# Minibinder substitutions against a Weeksellaceae T9SS sorting domain protein

The target is a protein from the bacterial family Weeksellaceae that contains a type IX secretion system (T9SS) type A sorting domain. The sequence used may cover only part of the protein.

Target sequence: MVDETTNNRVSFDNLSWTCYEKLATDDVNMNSAKLVIYPNPVKNHEFIINGVEKNETIQIYNLNGQLVQTIQHVTNNSKVKLNNLPKGIYIVKTKNQSNKIIVN

The site spans a partly helical stretch from about Trp17 to Met30, a turn around Asn64, and strands bearing Tyr61, Ile89, Ile91, Lys93 and Lys100. The binder is a helical protein of 75 residues.

Starting binder: SFFLHLFYLVAGNPSQEEMSKILEGMSDKQTLVVFELRMMYLKMSKKEKKEAYKDPIGFMKEMLKELKEKLAASN

Predicted complex (target, then binder):
């Protein structure tokens, strides 16, 4: 049974995360090294992206795993316009990579 | 414990706002791991999800192993 609830009644212990993160997630080889997105946090509901394949389709997900936007025909150093998304953390996925963006 | 907190983020269905607050102070790698595990969990059958609640820690360790294998195969 998960002891934690959705109400933030128990804050995460940052020290516990640091210790366990090194043991549990350090072995995970995330392939996100070349997907560059700026500015982050996003400004004016848009960002510039680098590290995509030519003419790539990218997808924006919320943290619940729901697809919130698809953008087609993306090229390196091009401007990507976001829908008017609620503030929060979103994931930009390409074919081979993912990265986090922050919408204020 | 870490694995129980991870299980909550992956299987416990927190709101987008709660997820954002918890992950806000964490690295991009940590956020991406949580997201990928959640995507894997959401694709699971109802039966598999029920089995996860019987052993949340063992389940999360197996999911991390699967994620590592998935990422190694995509290189």
């Amino acid at each position: 049974m998960v002891d934690e609830t959705t109400n933030n009644r128990v804050s995460f212990d940052n020290l516990s995360w640091t210790c366990y993160e090194k043991l549990a997630t350090d072995d995970v080889n995330m392939n996100s090294a070349k997907l560059v997105i700026y500015p982050n946090p996003v400004k004016n509901h848009e960002f510039i992206i680098n590290g995509v394949e030519k003419n790539e389709t990218i997808q924006i997900y919320n943290l619940n795993g729901q697809l919130v936007q698809t953008i087609q025909h993306v090229t390196n150093n091009s401007k990507v316009k976001l829908n008017n998304l609620p503030k929060g953390i979103y994931i930009v996925k390409t074919k081979n990579q993912s990265n986090k963006i922050i919408v204020n | 414990s870490f694995f129980l907190h991870l299980f909550y983020l992956v299987a416990g269905n927190p709101s987008q706002e709660e997820m954002s607050k918890i992950l806000e102070g964490m690295s991009d790698k940590q956020t991406l791991v949580v997201f990928e595990l959640r995507m894997m969990y959401l694709k699971m059958s109802k039966k598999e999800k029920k089995e996860a609640y019987k052993d949340p820690i063992g389940f999360m360790k197996e999911m991390l192993k699967e994620l590592k294998e998935k990422l190694a195969a995509s290189n």

Nothing here has been assayed: all structures and effects on binding are model predictions. Each design adds substitutions to the best design so far, initially the starting binder, and is compared with it.

## The binder's ends and the face of the target's strands

F2L replaces binder Phe2, which rests against target Trp17, Tyr20 and Ala24. In the F2L variant, predicted recognition of the target is intact. Leu2 gives up those contacts and only grazes target Ser16, so the ring appears dispensable. The substitution is not kept.

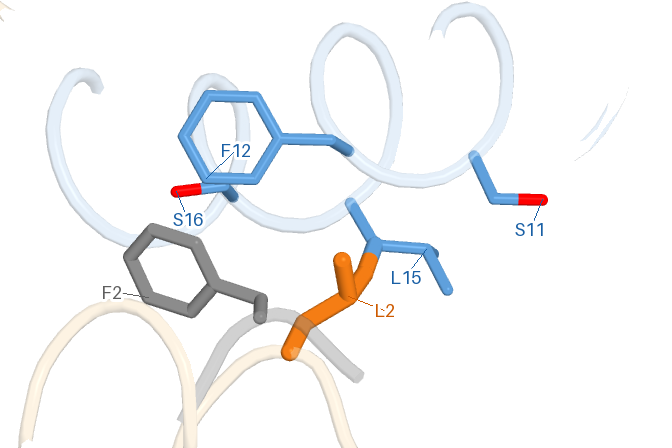
F2L near target Phe12, Leu15 and Ser16, with the old binder overlaid on the new pose, the old side chain in gray, the new one in orange and target residues in blue. These views use one predicted model apiece and draw its polar contacts as dashes; the description keeps to bonds found in a majority of the models.

F35K changes binder Phe35, in helix 3, which lies against target Tyr61, Ile91 and Lys93. Relative to the best design so far, computed binding is far weaker, and the binder can no longer be placed reliably. Lysine probably covers this largely nonpolar patch poorly, and it would bring a positive charge close to target Lys93. Phe35 stays.

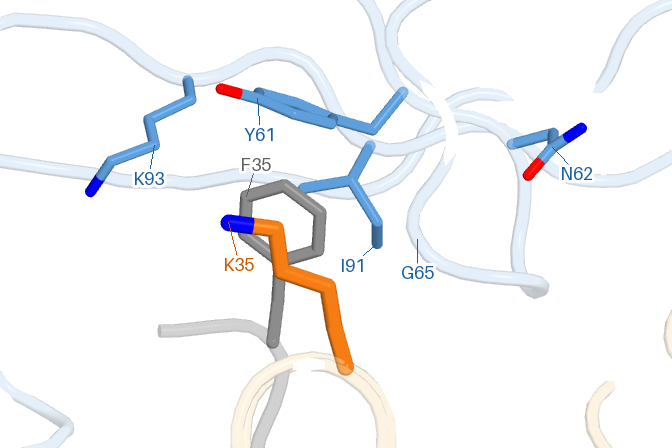
F35K with target Tyr61, Ile91 and Lys93.

F7S+N75L alters binder Phe7, which has no stable target contact, and the terminal Asn75, which brushes target Asn29. The pair is predicted to be neutral for binding and is set aside. Ser7 and Leu75 remain just as peripheral, which likely explains why large changes in polarity matter so little.

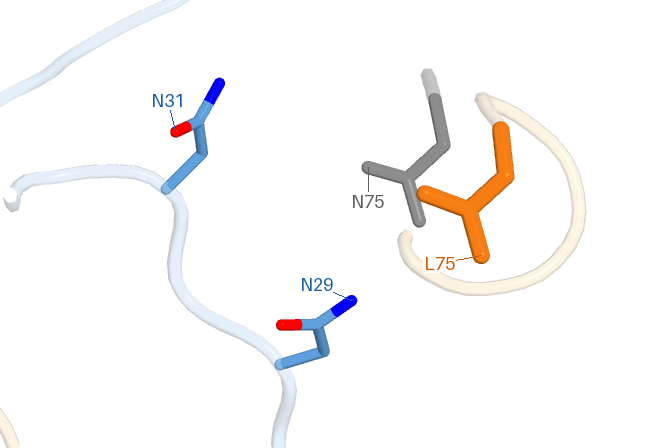
N75L beside target Asn29 and Asn31.

N13Q+E24V changes binder Asn13, in a loop with no lasting target contact, and Glu24, which just reaches target Ile89. With these substitutions, the binder may well bind just as before, according to the model. Gln13 stays clear, and Val24 only skims target Ile89 and Lys100, apparently too lightly to gain from being nonpolar. Neither is retained.

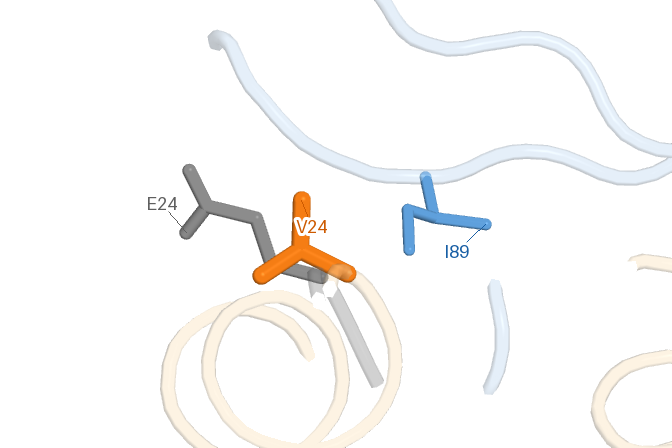
E24V next to target Ile89.

F7Y+L32Q pairs another change at binder Phe7 with one at Leu32, which nestles among target Met30, Ile91, Ser98 and Asn99. Modelled binding drops sharply, no dependable pose emerges, and the design is discarded. The likelier cause is Gln32, which would put a polar amide against methionine and isoleucine, although neither substitution is tested alone.

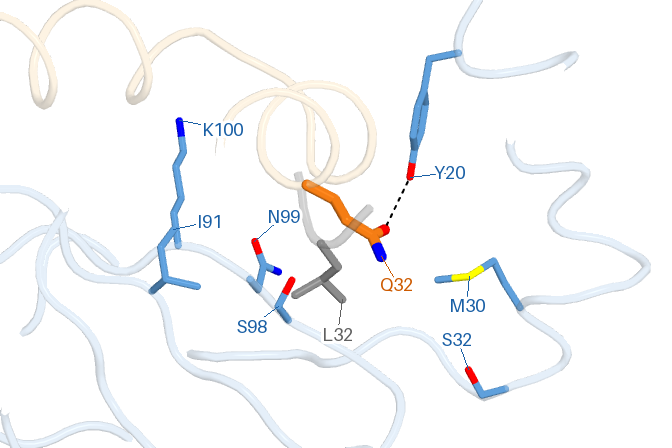
L32Q among target Met30, Ile91, Ser98 and Asn99.

## The turn from target Asn62 to Gly65

Q16D shortens binder Gln16, in helix 2, which touches target Asn62 and Leu63 and hydrogen bonds to the backbone of Leu63 and Ile89. One would expect this variant to bind more weakly than the best design so far, and its placement is uncertain. Aspartate has less reach and cannot donate hydrogen bonds as an amide does, so it probably fails to bridge the two segments. Gln16 stays.

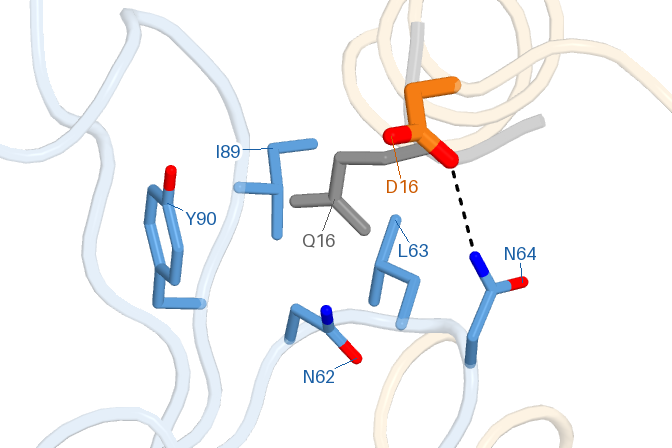
Q16D with target Asn62, Leu63 and Ile89.

H5Y+F35L changes binder His5, which touches target Phe12, and Phe35, on the patch formed by target Tyr61, Ile91 and Lys93. Predicted recognition is poorer, the pose is unresolved, and the pair is dropped. Leucine is nonpolar but lacks the broad, flat face of phenylalanine. That could explain the loss, though Tyr5 may also contribute.

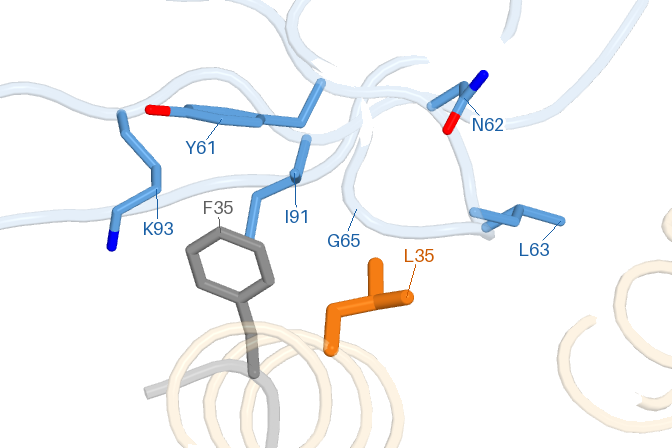
F35L facing target Tyr61, Ile91 and Lys93.

L42P replaces binder Leu42, which makes only glancing contact with target Asn64 and Gly65. Against the best design so far, computed binding is weaker. Pro42 has no stable target contact, but so little is lost that the backbone is a likelier explanation: proline lacks the amide hydrogen a helix needs and may distort helix 3. Leu42 stays.

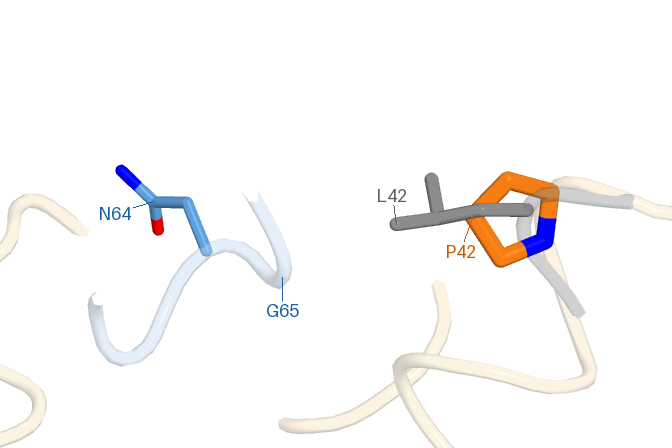
L42P near target Asn64 and Gly65.

## The binder's outer helices

F7L+L71M changes the noncontacting binder Phe7 and Leu71, in helix 5, which leans on target Met30. The combination is neutral for binding in the prediction and is not adopted. Met71 reaches both target Val28 and Met30, and binder Leu64 picks up target Ala24. One flexible nonpolar side chain seems able to stand in for another here, but the added contacts bring no evident gain.

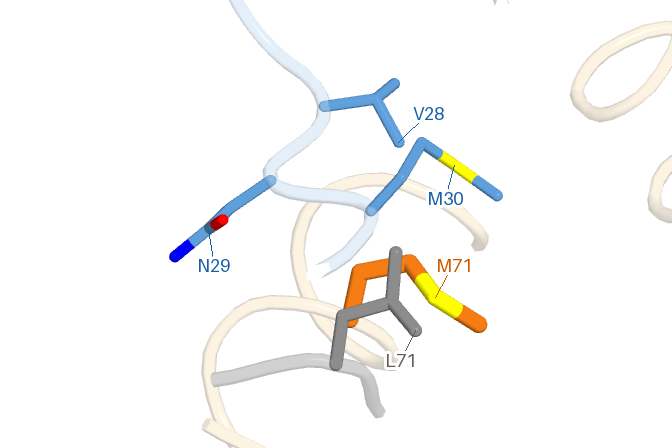
L71M against target Val28 and Met30.

H5L+E18L replaces binder His5, against target Phe12, and Glu18, which has no regular target partner. With this pair, the model suggests the binder binds much as before. Neither leucine engages the target, and binder Leu9 leaves target Trp17 while Leu42 settles against target Gly65. In this pose the histidine contact appears expendable. The starting binder remains the reference.

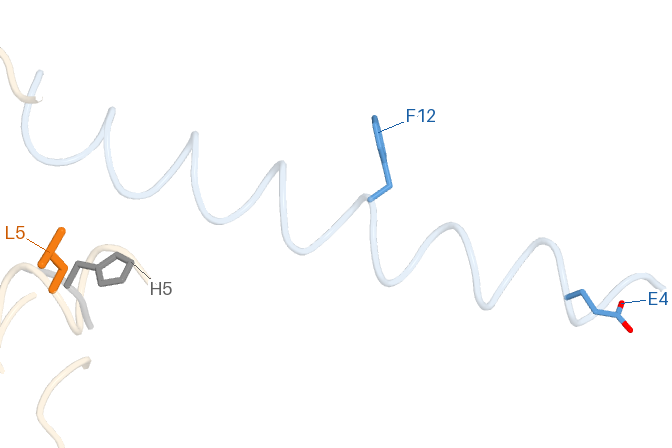
H5L with target Glu4 and Phe12.

## Target Ile89 and the neighboring turn

S20L enlarges binder Ser20, which touches target Ile89 and hydrogen bonds to its backbone. Binding falls, per the model, and the substitution is rejected. Leu20 contacts target Gly88 and Ile89 but forms no hydrogen bond. One helical turn away, binder Gln16 loses target Asn62 and Leu63, including the bond to the Leu63 backbone. The extra bulk probably pushes helix 2 out of its close fit.

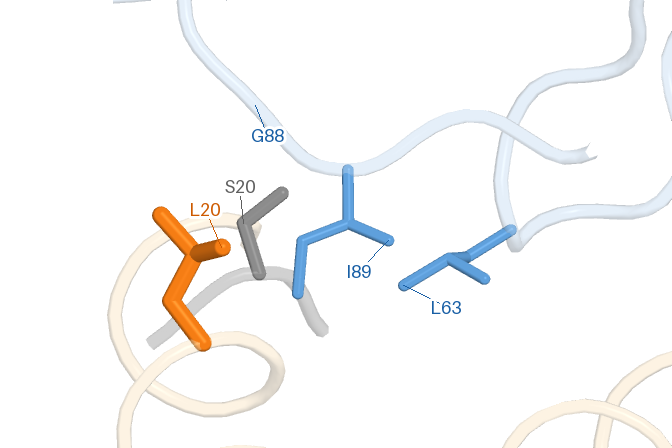
S20L beside target Leu63, Gly88 and Ile89.

E18M+R38Q changes the noncontacting binder Glu18 and Arg38, which lies along target Asn64. One would expect this variant to bind just as tightly as the best design so far. Met18 stays off the target, while Gln38 keeps the Asn64 contact and hydrogen bonds to the backbone of target Leu63 and Gly65. These gains may offset bonds lost elsewhere, including those from binder Gln16 and Ser20 to target Ile89. Position 38 seems not to need a charge, but the pair is not kept.

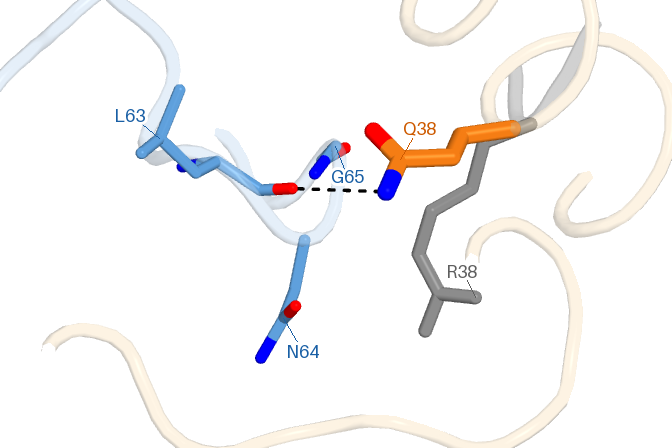
R38Q with target Leu63, Asn64 and Gly65.

S20T+F35R alters binder Ser20, bonded to the backbone of target Ile89, and Phe35, against target Tyr61, Ile91 and Lys93. Predicted recognition is far poorer, with no trustworthy pose, and the design is discarded. The result resembles F35K, suggesting that a cation again suits this patch badly. The added methyl of Thr20 cannot be judged separately.

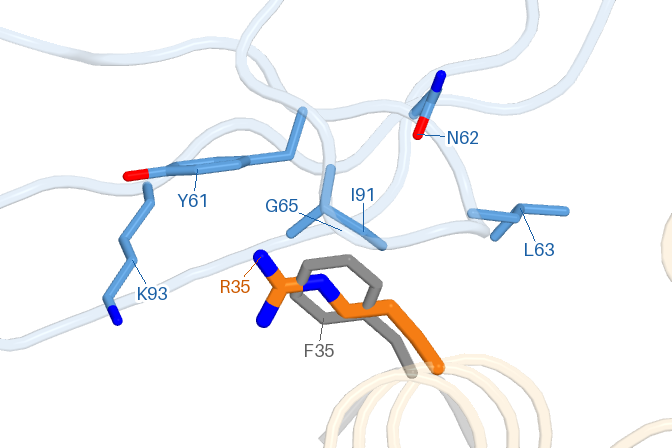
F35R facing target Tyr61, Ile91 and Lys93.

## The binder's N-terminus and the loop before helix 3

F3V+L4R changes binder Phe3, which touches target Ala24, and Leu4, which has no consistent contact. Compared with the best design so far, computed binding is equivalent. Neither new residue holds the target, the pose shifts, and binder Leu9 loses target Trp17. This end of the binder seems to contribute little in the starting arrangement. The pair is set aside.

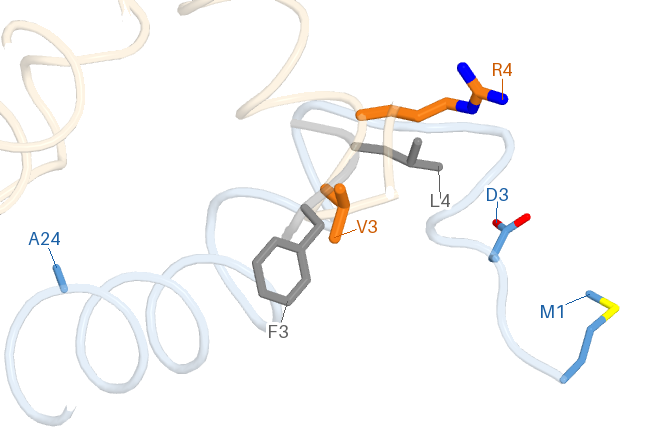
F3V+L4R with target Met1, Asp3 and Ala24.

M26L+D28E changes binder Met26, which rests on target Trp17, and Asp28, which forms a salt bridge with target Lys100. The pair is predicted to be unfavorable for binding and is dropped. Leu26 moves to target Tyr20 and makes a backbone hydrogen bond to Lys100. Glu28 only brushes target Asn99, and the salt bridge disappears even though the charge is conserved. Side chain length may matter here, but the lost Trp17 contact or the broken bond from binder Gln16 to target Leu63 could also be responsible.

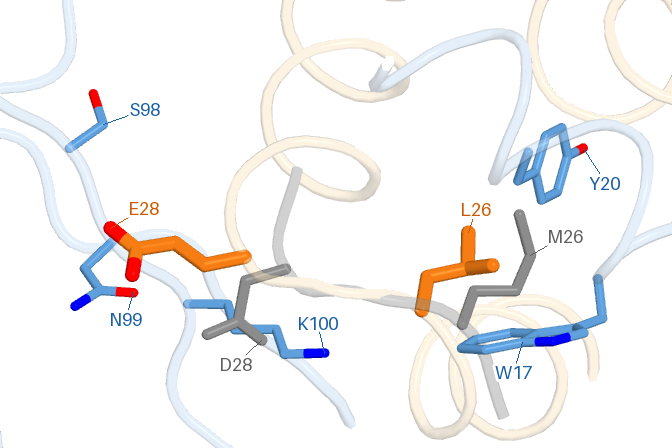
M26L+D28E with target Trp17, Tyr20, Asn99 and Lys100.

## Target Asn64 and the stretch from Trp17 to Met30

M19R replaces binder Met19, in helix 2, which lies against target Leu63. With M19R, the binder may well bind more avidly, according to the model. Arg19 keeps the Leu63 contact and extends to target Asn64, forming a hydrogen bond. Arginine plausibly suits this spot because its hydrocarbon stem can cover the leucine while its polar tip reaches the asparagine. This becomes the best design so far.

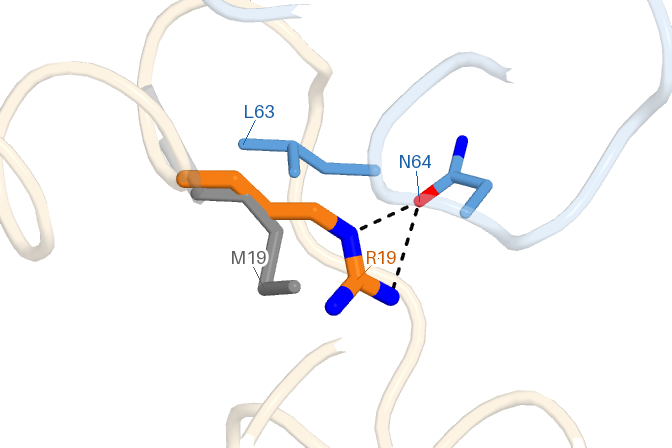
M19R against target Leu63 and Asn64.

L4P+K29R, made on the M19R design, changes the noncontacting binder Leu4 and Lys29, which now hydrogen bonds to the backbone of target Val28. Modelled binding rises, and both substitutions are carried forward. Pro4 touches target Thr18, while Arg29 bonds to the backbone of target Asp26 and lies against Met30. The pose shifts, and binder Phe3 and Leu6 meet target Glu21. Proline is usually easier to accommodate at the start of a helix than within it and may help reseat helix 1, but the gain cannot be assigned to either substitution alone.

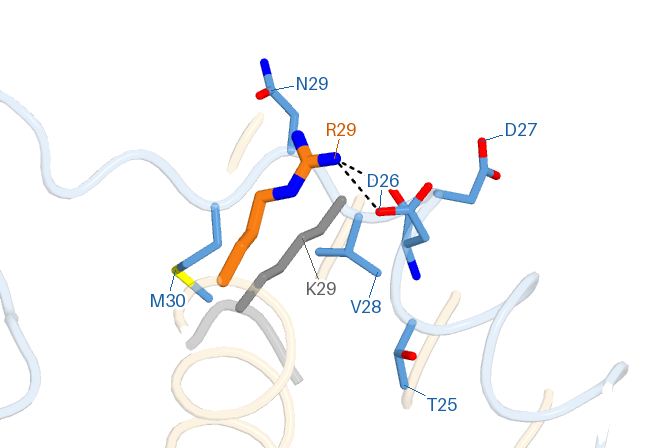
K29R with target Asp26, Val28 and Met30.

F3R+R38S changes binder Phe3, now against target Glu21, and Arg38, which lies along target Asn64 and bonds to its backbone. One would expect this variant to bind far more weakly than the best design so far. Arg3 finds no stable partner, and Ser38 merely grazes target Leu63. Serine is probably too short to hold the turn as arginine or glutamine does, and Phe3 may matter more in the shifted pose. Neither substitution is kept.

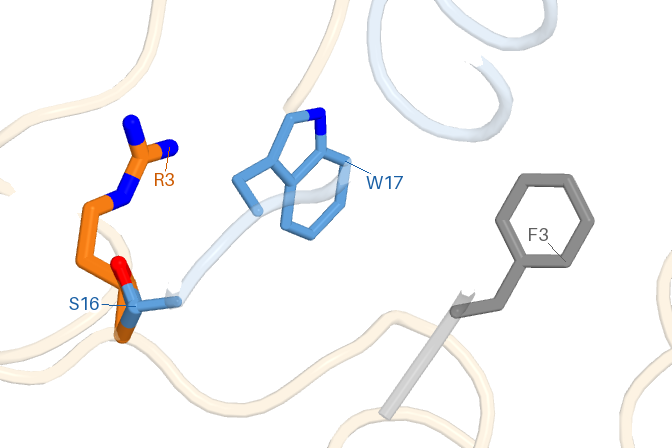
F3R near target Ser16 and Trp17, with the old binder overlaid on the new pose.

P14L+N75Q changes binder Pro14, a loop residue that just reaches target Asn64, and Asn75, which at this stage has no stable contact. Predicted recognition is better, and the pair is kept. Leu14 still only skims Asn64 and Gln75 stays clear, so their own contacts do not explain the gain. Nearby, binder Gln16 regains a bond to the backbone of target Ile89 and touches Tyr90, while Ser20 meets target Gly88. Removing the proline may let helix 2 settle more closely.

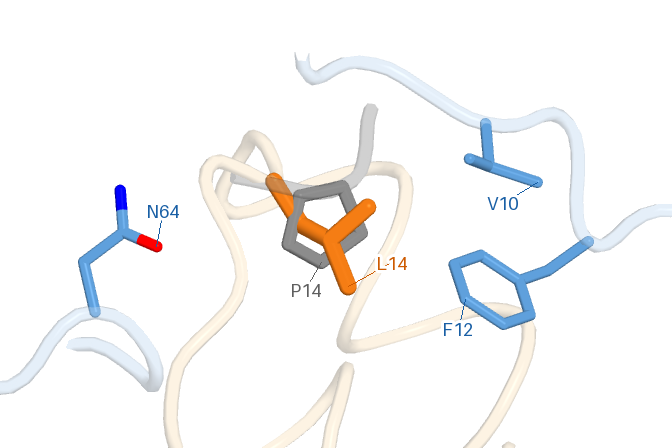
P14L with target Val10, Phe12 and Asn64.

## The interface as a whole

The best design overall carries L4P+P14L+M19R+K29R+N75Q. It is predicted to bind far better than the starting binder, and its interface is modelled with confidence.

Final binder: SFFPHLFYLVAGNLSQEERSKILEGMSDRQTLVVFELRMMYLKMSKKEKKEAYKDPIGFMKEMLKELKEKLAASQ

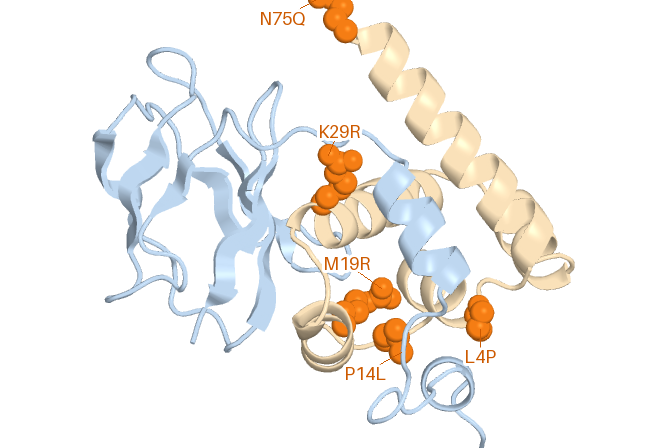
The final complex, with the target in pale blue, the binder in pale orange and side chains that differ from the start as orange spheres.

The predictions favor a nonpolar center on binder helix 3, with Phe35 over target Tyr61 and Ile91, and Leu32 against target Met30 and Ile91. Every design that replaces either fares worse, though only F35K isolates the effect. Flanking this center, binder Asp28 and Glu36 form salt bridges with target Lys100 and Lys93.

Around target Leu63, Asn64 and Ile89, the predictions favor hydrogen bond donors with the right reach: glutamine at binder position 16, arginine at 19, a small serine at 20, and arginine or glutamine at 38. Of the retained substitutions, only M19R improves predicted binding in a design of its own.

On the other side of the site, binder Arg29 bonds to the backbone of target Asp26 and Val28, and Leu71 covers target Met30, where methionine also fits. Binder His5 and Leu6 end up against target Trp17 and Glu21, so the tolerance of the N-terminal region in the starting pose may not carry over.

The predictions argue against a positive charge at binder position 35, aspartate at 16, a bulky residue at 20 and proline at 42. Paired substitutions also cast doubt on a polar residue at 32, a short one at 38, and changing Met26 and Asp28 together.